# Reading a Nanobody Interface with V-type ATP Synthase Subunit F

The starting design is a 115-residue nanobody against V-type ATP synthase subunit F from a Candidatus Woesearchaeota archaeon. All structures here are modelled, and every outcome is a prediction from those models, not a measurement.

Target sequence: MELAVIGREDFCLGFSLAGVRNVFETESPADSLGKVFENAGVGVVVFDESLAEKLDEFEKAKIEASVMPVFVMLSLKEERDDLKRMIKKTLGIEL

Starting nanobody: QVQLQESGGGLVQAGGSLRLSCAASGSTVSDYIMTWYRQAPGKQREWVATMNIQGFLFYASSVEGRFTLSRDNAKNTVYLQMNSLKPEDTAVYYCNLKDPSSDYWGQGTQVTVSS

Modelled complex:
Amino acid sequence: MELAVIGREDFCLGFSLAGVRNVFETESPADSLGKVFENAGVGVVVFDESLAEKLDEFEKAKIEASVMPVFVMLSLKEERDDLKRMIKKTLGIEL
Amino acid sequence: QVQLQESGGGLVQAGGSLRLSCAASGSTVSDYIMTWYRQAPGKQREWVATMNIQGFLFYASSVEGRFTLSRDNAKNTVYLQMNSLKPEDTAVYYCNLKDPSSDYWGQGTQVTVSS
């Protein structure tokens, strides 16, 4: 089971540096949502909360109802704290 | 087994250009997150640029607009095109390939920018 990330550039950088494979940088999440739903290996999607306004009602309902993958909505603040933790564990570098 | 070889470093005048190469054997570069780091004498290692597995590009603010990442899958090689070089860019440049279970480094290539 793998992690995927959908977000804007600044949201995505930390996840990419931490070694996350399925990181989709976008300003328009619809295509990236299709890709993660098509990938049966993705169990969790971290979704940049700043992109929520770009979702239509169908997409919001699909995300809310999804249990595989499960969606986790995060803000950039929360991603930044997780990024520091992930980089510390992965690279041994204090930020 | 995975081996990385950096090349393309050298001495160049300020304002000049160099293209660094990171050739991989034992792996397919497109399966990894590729990052260039650099380290000047007496300084901490500095992140320069990253290409993630999906092909998205990220640059440190100090190099954005001057440096460009690219990949040639046929040659199993990633490149860092460095334009408008400054003396501050003088460092050993290291290529890093990474996935969740693997972390590979080259030995580095020296870039020296004279004023």

Numbering runs sequentially along each chain, without an antibody scheme. Residues belong to the nanobody unless marked as the target's.

CDR2 makes most of the contacts. Phe58, Thr50 and framework Trp47 cover the target helix from Glu9 to Leu17, while Phe56 lies on the target strand at Phe24 and Glu25. Asn52 and Gln54 supply hydrogen bonds, and Asp31, Ile53 and Pro100 surround target Arg21. The baseline is the best design so far, initially this one.

## Mutant 1

Problem: What happens with Ile33 to Leu, Ile53 to Gln and Lys98 to Gln?

Solution: The mutant scores above the baseline and replaces it. In CDR1, position 33 trades target Gly19 for Ser16 and Leu17. Gln53 still rests against target Arg21, where a polar amide may suit better than a hydrocarbon, and position 98 in CDR3 remains marginal. No single replacement can take the credit.

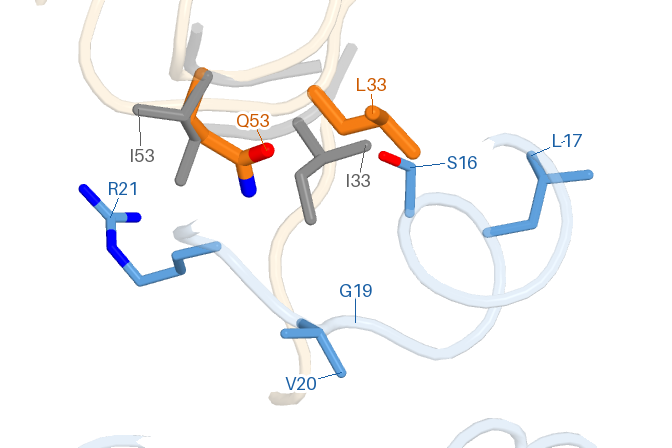
Ile33 to Leu and Ile53 to Gln near target Ser16, Leu17 and Arg21, with old side chains gray, new ones orange and target residues blue. These views use one predicted model apiece and draw its polar contacts as dashes; the description keeps to bonds found in a majority of the models.

## Mutant 2

Problem: How do Gln53 to Ile, Gln98 to Lys and Asp99 to Ile fare?

Solution: They score far below the baseline, with no reliable placement on the target. Of the three old residues, only Gln53 has a substantial contact, with target Arg21, making its replacement a suspect.

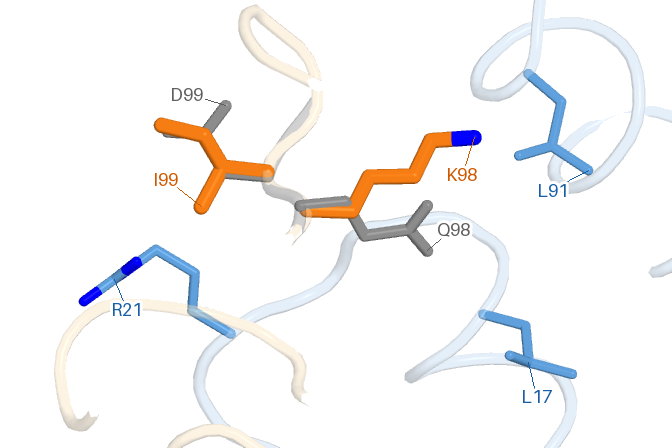
Gln98 to Lys and Asp99 to Ile on the baseline's pose, near target Leu17 and Arg21.

## Mutant 3

Problem: What does Gln53 to Ile do alone?

Solution: It scores far below the baseline, and the pose becomes uncertain. A branched, nonpolar side chain apparently suits target Arg21 less than glutamine does. The starting design accommodates Ile53, however, so context matters.

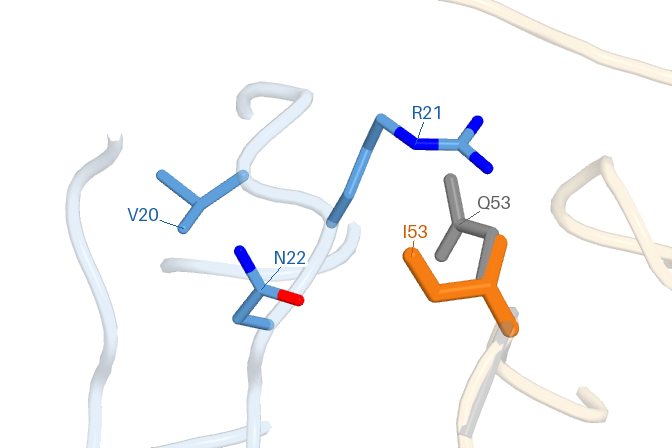
Gln53 to Ile on the baseline's pose, beside target Val20, Arg21 and Asn22.

## Mutant 4

Problem: What about Leu33 to Thr, Gln53 to Ile and Asp99 to Ile?

Solution: This mutant falls far below the baseline and lacks a dependable pose. Leu33's packing on target Ser16 and Leu17 is at stake, but Ile53 alone could account for the drop.

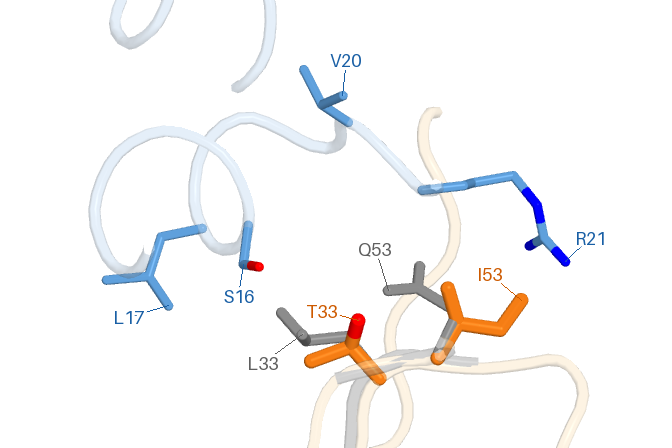
Leu33 to Thr and Gln53 to Ile on the baseline's pose, near target Ser16, Leu17 and Arg21.

## Mutant 5

Problem: How does the design respond to Leu33 to Tyr, Phe58 to Tyr and Tyr59 to Glu?

Solution: It scores far below the baseline and cannot be placed confidently. Phe58 fits among target Glu9, Cys12, Leu13 and Glu25, perhaps leaving no room for a hydroxyl. Tyr33 adds bulk, and Glu59 could repel target Glu9. Any of these might contribute.

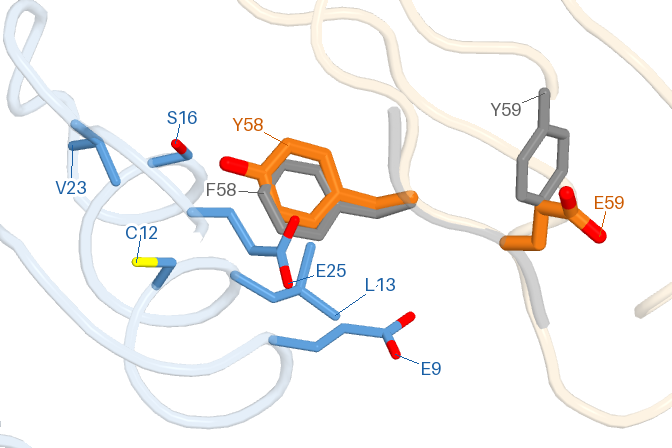
Phe58 to Tyr and Tyr59 to Glu on the baseline's pose, near target Glu9, Cys12 and Leu13.

## Mutant 6

Problem: What follows from Leu33 to Ile, Gln53 to Thr and Ser101 to Asp?

Solution: The mutant scores far below the baseline, its orientation unresolved. Ser101 has no steady contact to lose. Threonine is polar but may be too short to stand in for Gln53 against target Arg21, though this is not isolated.

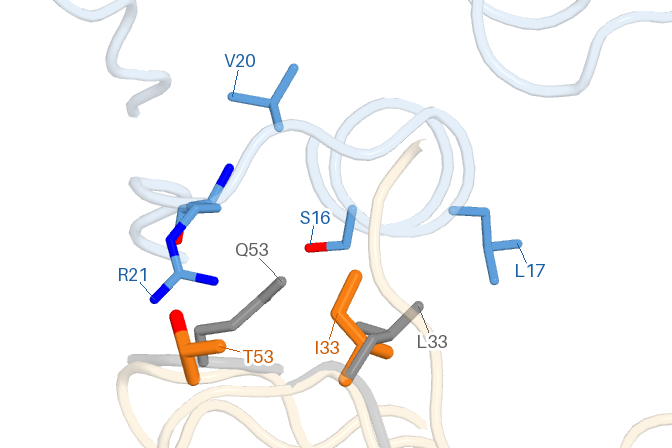
Leu33 to Ile and Gln53 to Thr on the baseline's pose, near target Leu17 and Arg21.

## Mutant 7

Problem: What is the effect of Met34 to Val?

Solution: It scores far below the baseline, without a trustworthy pose. Contacts do not explain this, since Met34 makes no steady ones with the target. It may support CDR1 from within.

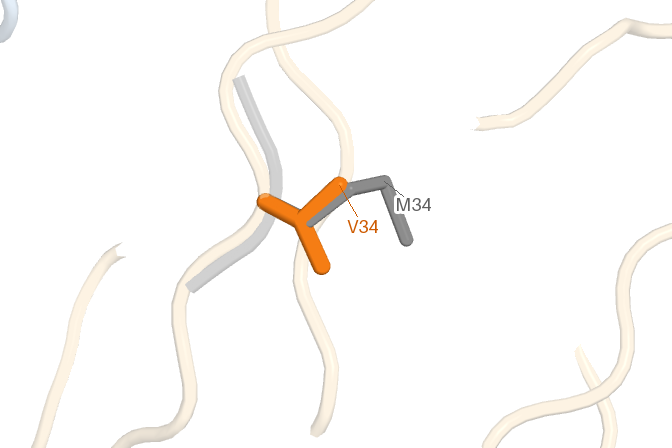
Met34 to Val on the baseline's pose, with no target residue close enough to draw.

## Mutant 8

Problem: Where do Asp31 to Gly, Phe56 to Met and Phe58 to Trp lead?

Solution: The result lies far below the baseline, with no settled placement. Asp31 has a backbone hydrogen bond to target Arg21, which flexible glycine might loosen. Met56 removes a ring from the target strand, and Trp58 may crowd the helix.

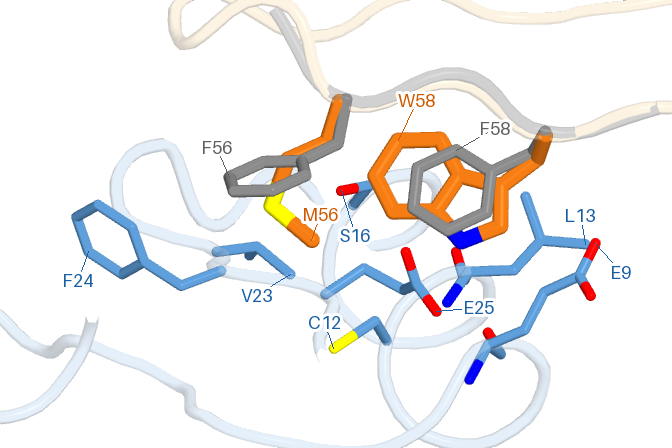
Phe56 to Met and Phe58 to Trp on the baseline's pose, near target Leu13, Phe24 and Glu25.

## Mutant 9

Problem: How does Leu33 to Thr fare alone?

Solution: It scores below the baseline, and its pose is uncertain. In this background, the smaller side chain seems not to make up for leucine's packing on target Ser16 and Leu17.

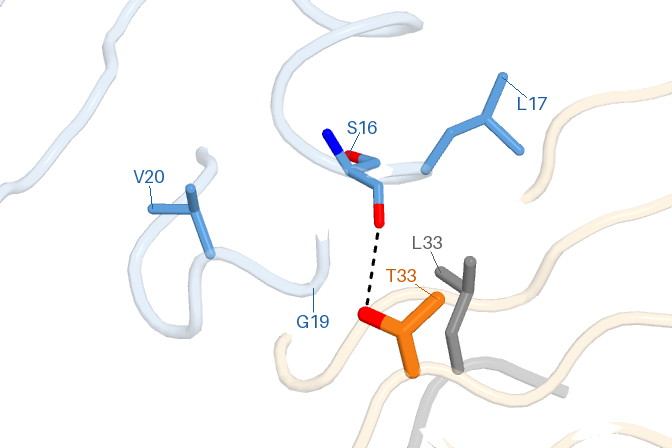
Leu33 to Thr near target Ser16, Leu17 and Gly19.

## Mutant 10

Problem: What do Gln98 to Lys and Asp103 to Glu change?

Solution: The mutant scores about level with the baseline, which stays. Lys98 only grazes target Leu17, as glutamine does, and neither acid at 103 makes steady contact.

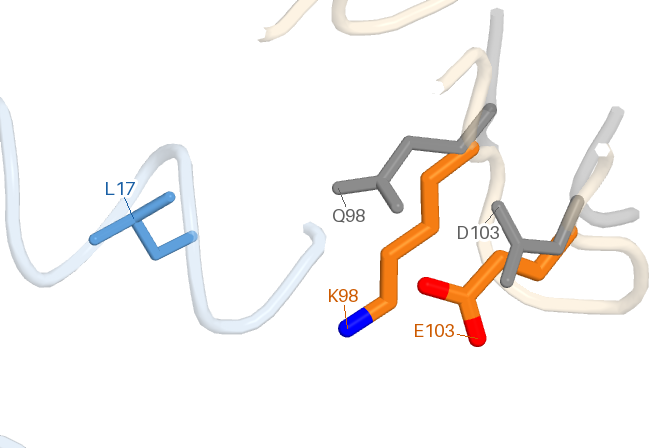
Gln98 to Lys and Asp103 to Glu, with target Leu17.

## Mutant 11

Problem: What happens when Gln53 to Ile accompanies Asp103 to Glu?

Solution: The pair scores far below the baseline and has no reliable pose. As in mutant 3, losing glutamine beside target Arg21 is the likely cause.

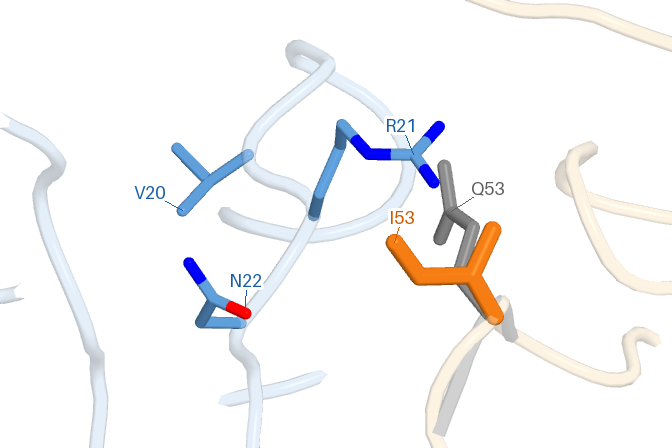
Gln53 to Ile on the baseline's pose, beside target Val20, Arg21 and Asn22.

## Mutant 12

Problem: How do Leu33 to Ser, Gln54 to Trp and Phe56 to His perform?

Solution: They score far below the baseline, leaving the placement in doubt. Tryptophan probably cannot reproduce Gln54's hydrogen bonds to target Asn22 and the Arg21 backbone. Ser33 and His56 also offer less hydrophobic surface to the helix and strand.

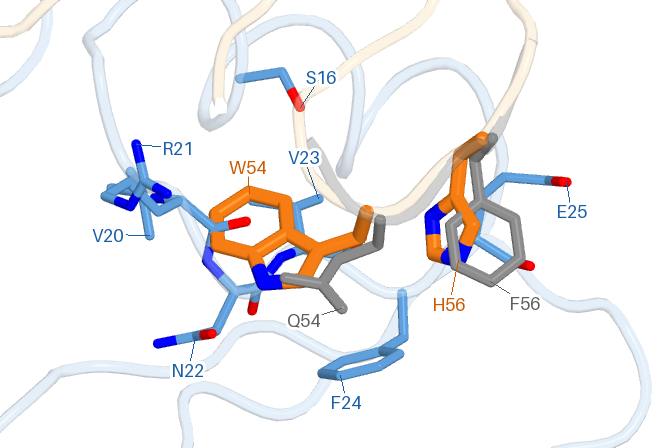
Gln54 to Trp and Phe56 to His on the baseline's pose, along target Arg21 to Glu25.

## Mutant 13

Problem: What comes of combining Leu33 to Thr with Gln98 to Lys?

Solution: This mutant scores far above the baseline and takes its place. The pose shifts: Thr33 hydrogen-bonds to the backbone of target Ser16, and Lys98 now lies against target Leu17 and Ala18. Trp47 and Thr50 gain contact with target Leu17, while Glu64 moves away from the like-charged target Glu9.

Neither replacement brings a gain in mutant 9 or 10, so they appear to cooperate. Smaller threonine may let the helix settle where lysine's long chain can reach it.

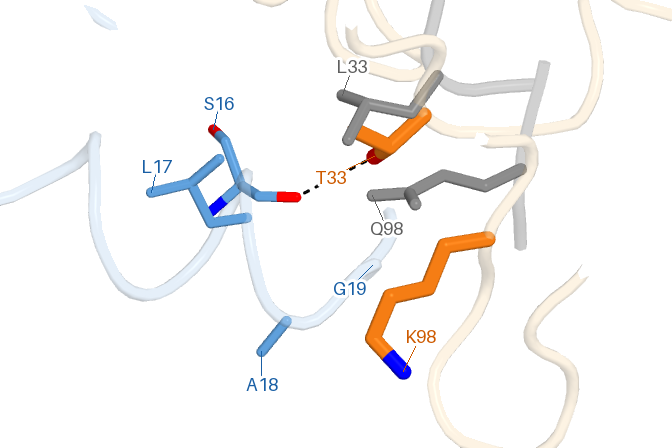
Leu33 to Thr and Gln98 to Lys near target Ser16, Leu17 and Ala18.

## Mutant 14

Problem: What does Val29 to Ile do in CDR1?

Solution: It scores roughly even with the baseline and is not kept. Neither side chain touches the target steadily, and Trp47 loses its contact with target Leu17 at no evident cost.

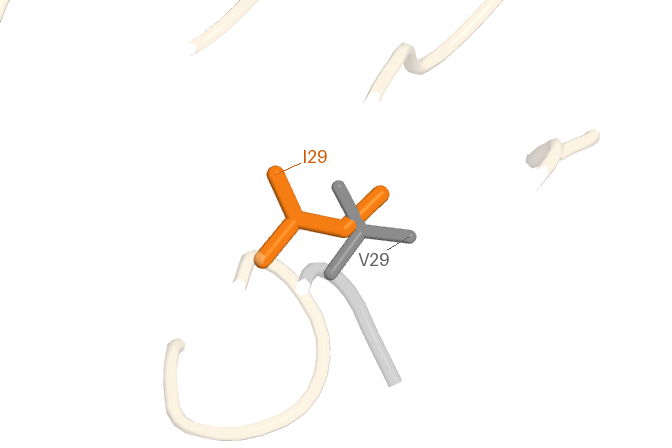
Val29 to Ile, with no target residue close enough to draw.

## Mutant 15

Problem: What results from Thr33 to Ser, Thr50 to Leu and Asn52 to Tyr?

Solution: The trio scores far below the baseline, with no dependable pose. Serine keeps a hydroxyl, but Leu50 may crowd target Leu17. Tyrosine seems too large to copy Asn52's hydrogen bonds to target Ser16 and the Val23 backbone.

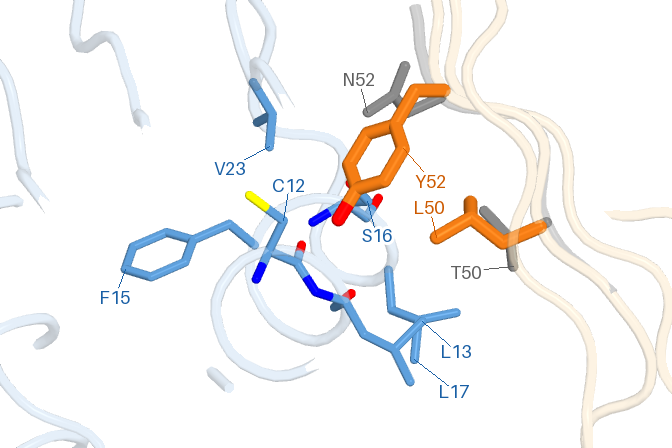
Thr50 to Leu and Asn52 to Tyr on the baseline's pose, near target Ser16, Leu17 and Val23.

## Mutant 16

Problem: How does Asn52 to Leu fare alone?

Solution: It drops far below the baseline and cannot be placed reliably. Leucine is similar in size but has no amide, suggesting that the hydrogen bonds bridging target Ser16 and Val23 are what matter.

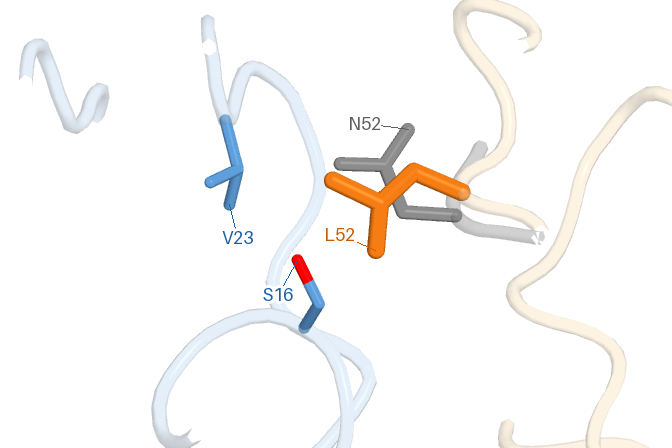
Asn52 to Leu on the baseline's pose, near target Ser16 and Val23.

## Mutant 17

Problem: What does Asp99 to Ile do alone?

Solution: It scores above the baseline and is kept. In this baseline Asp99 forms a salt bridge with target Arg21, whereas Ile99 merely brushes target Ala18 and Gly19. Thr33 gains packing on target Ser16, and Trp47 loses target Leu17. These contacts do not clearly explain the gain, although an exposed salt bridge can be worth little.

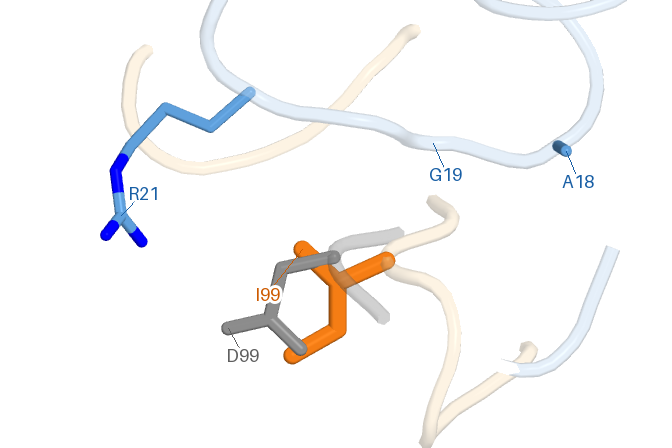
Asp99 to Ile near target Ala18, Gly19 and Arg21.

## The best design

Mutant 17 is the best overall, scoring far above the start with a moderately confident predicted interface. Its net replacements are Ile33 to Thr, Ile53 to Gln and Asp99 to Ile.

Final sequence: QVQLQESGGGLVQAGGSLRLSCAASGSTVSDYTMTWYRQAPGKQREWVATMNQQGFLFYASSVEGRFTLSRDNAKNTVYLQMNSLKPEDTAVYYCNLKIPSSDYWGQGTQVTVSS

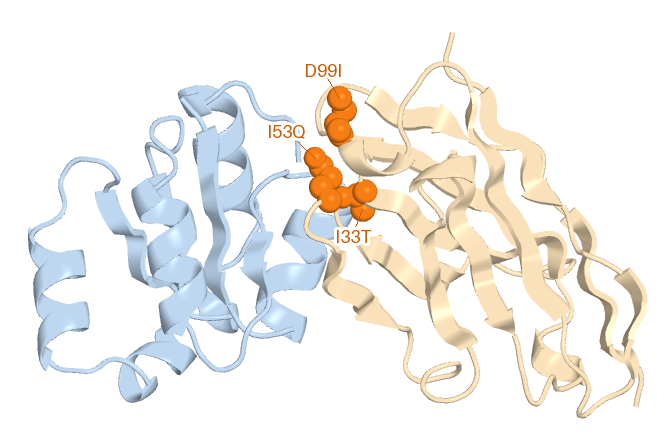
The final complex, with the target pale blue, the nanobody pale orange and side chains that differ from the start as orange spheres.

## What this target wants

The predictions favor small polar side chains around target Ser16: Asn52 linking it to the Val23 backbone, and Thr33 bonding to its backbone, provided Lys98 is present to lie against target Ala18. Along the target loop they favor glutamines, with Gln53 resting on Arg21 and bonding to the Gly19 backbone, and Gln54 bonding to the Arg21 backbone. At 99, isoleucine is preferred to aspartate.

Phe56 covers the target strand, while Phe58, Trp47 and Thr50 cover the helix. Keeping these is prudent, though none is tested alone. The predictions argue against Leu52, Ile53, Val34, and Thr33 paired with Gln98, and more tentatively against extra bulk at 33, 50, 52, 54 or 58.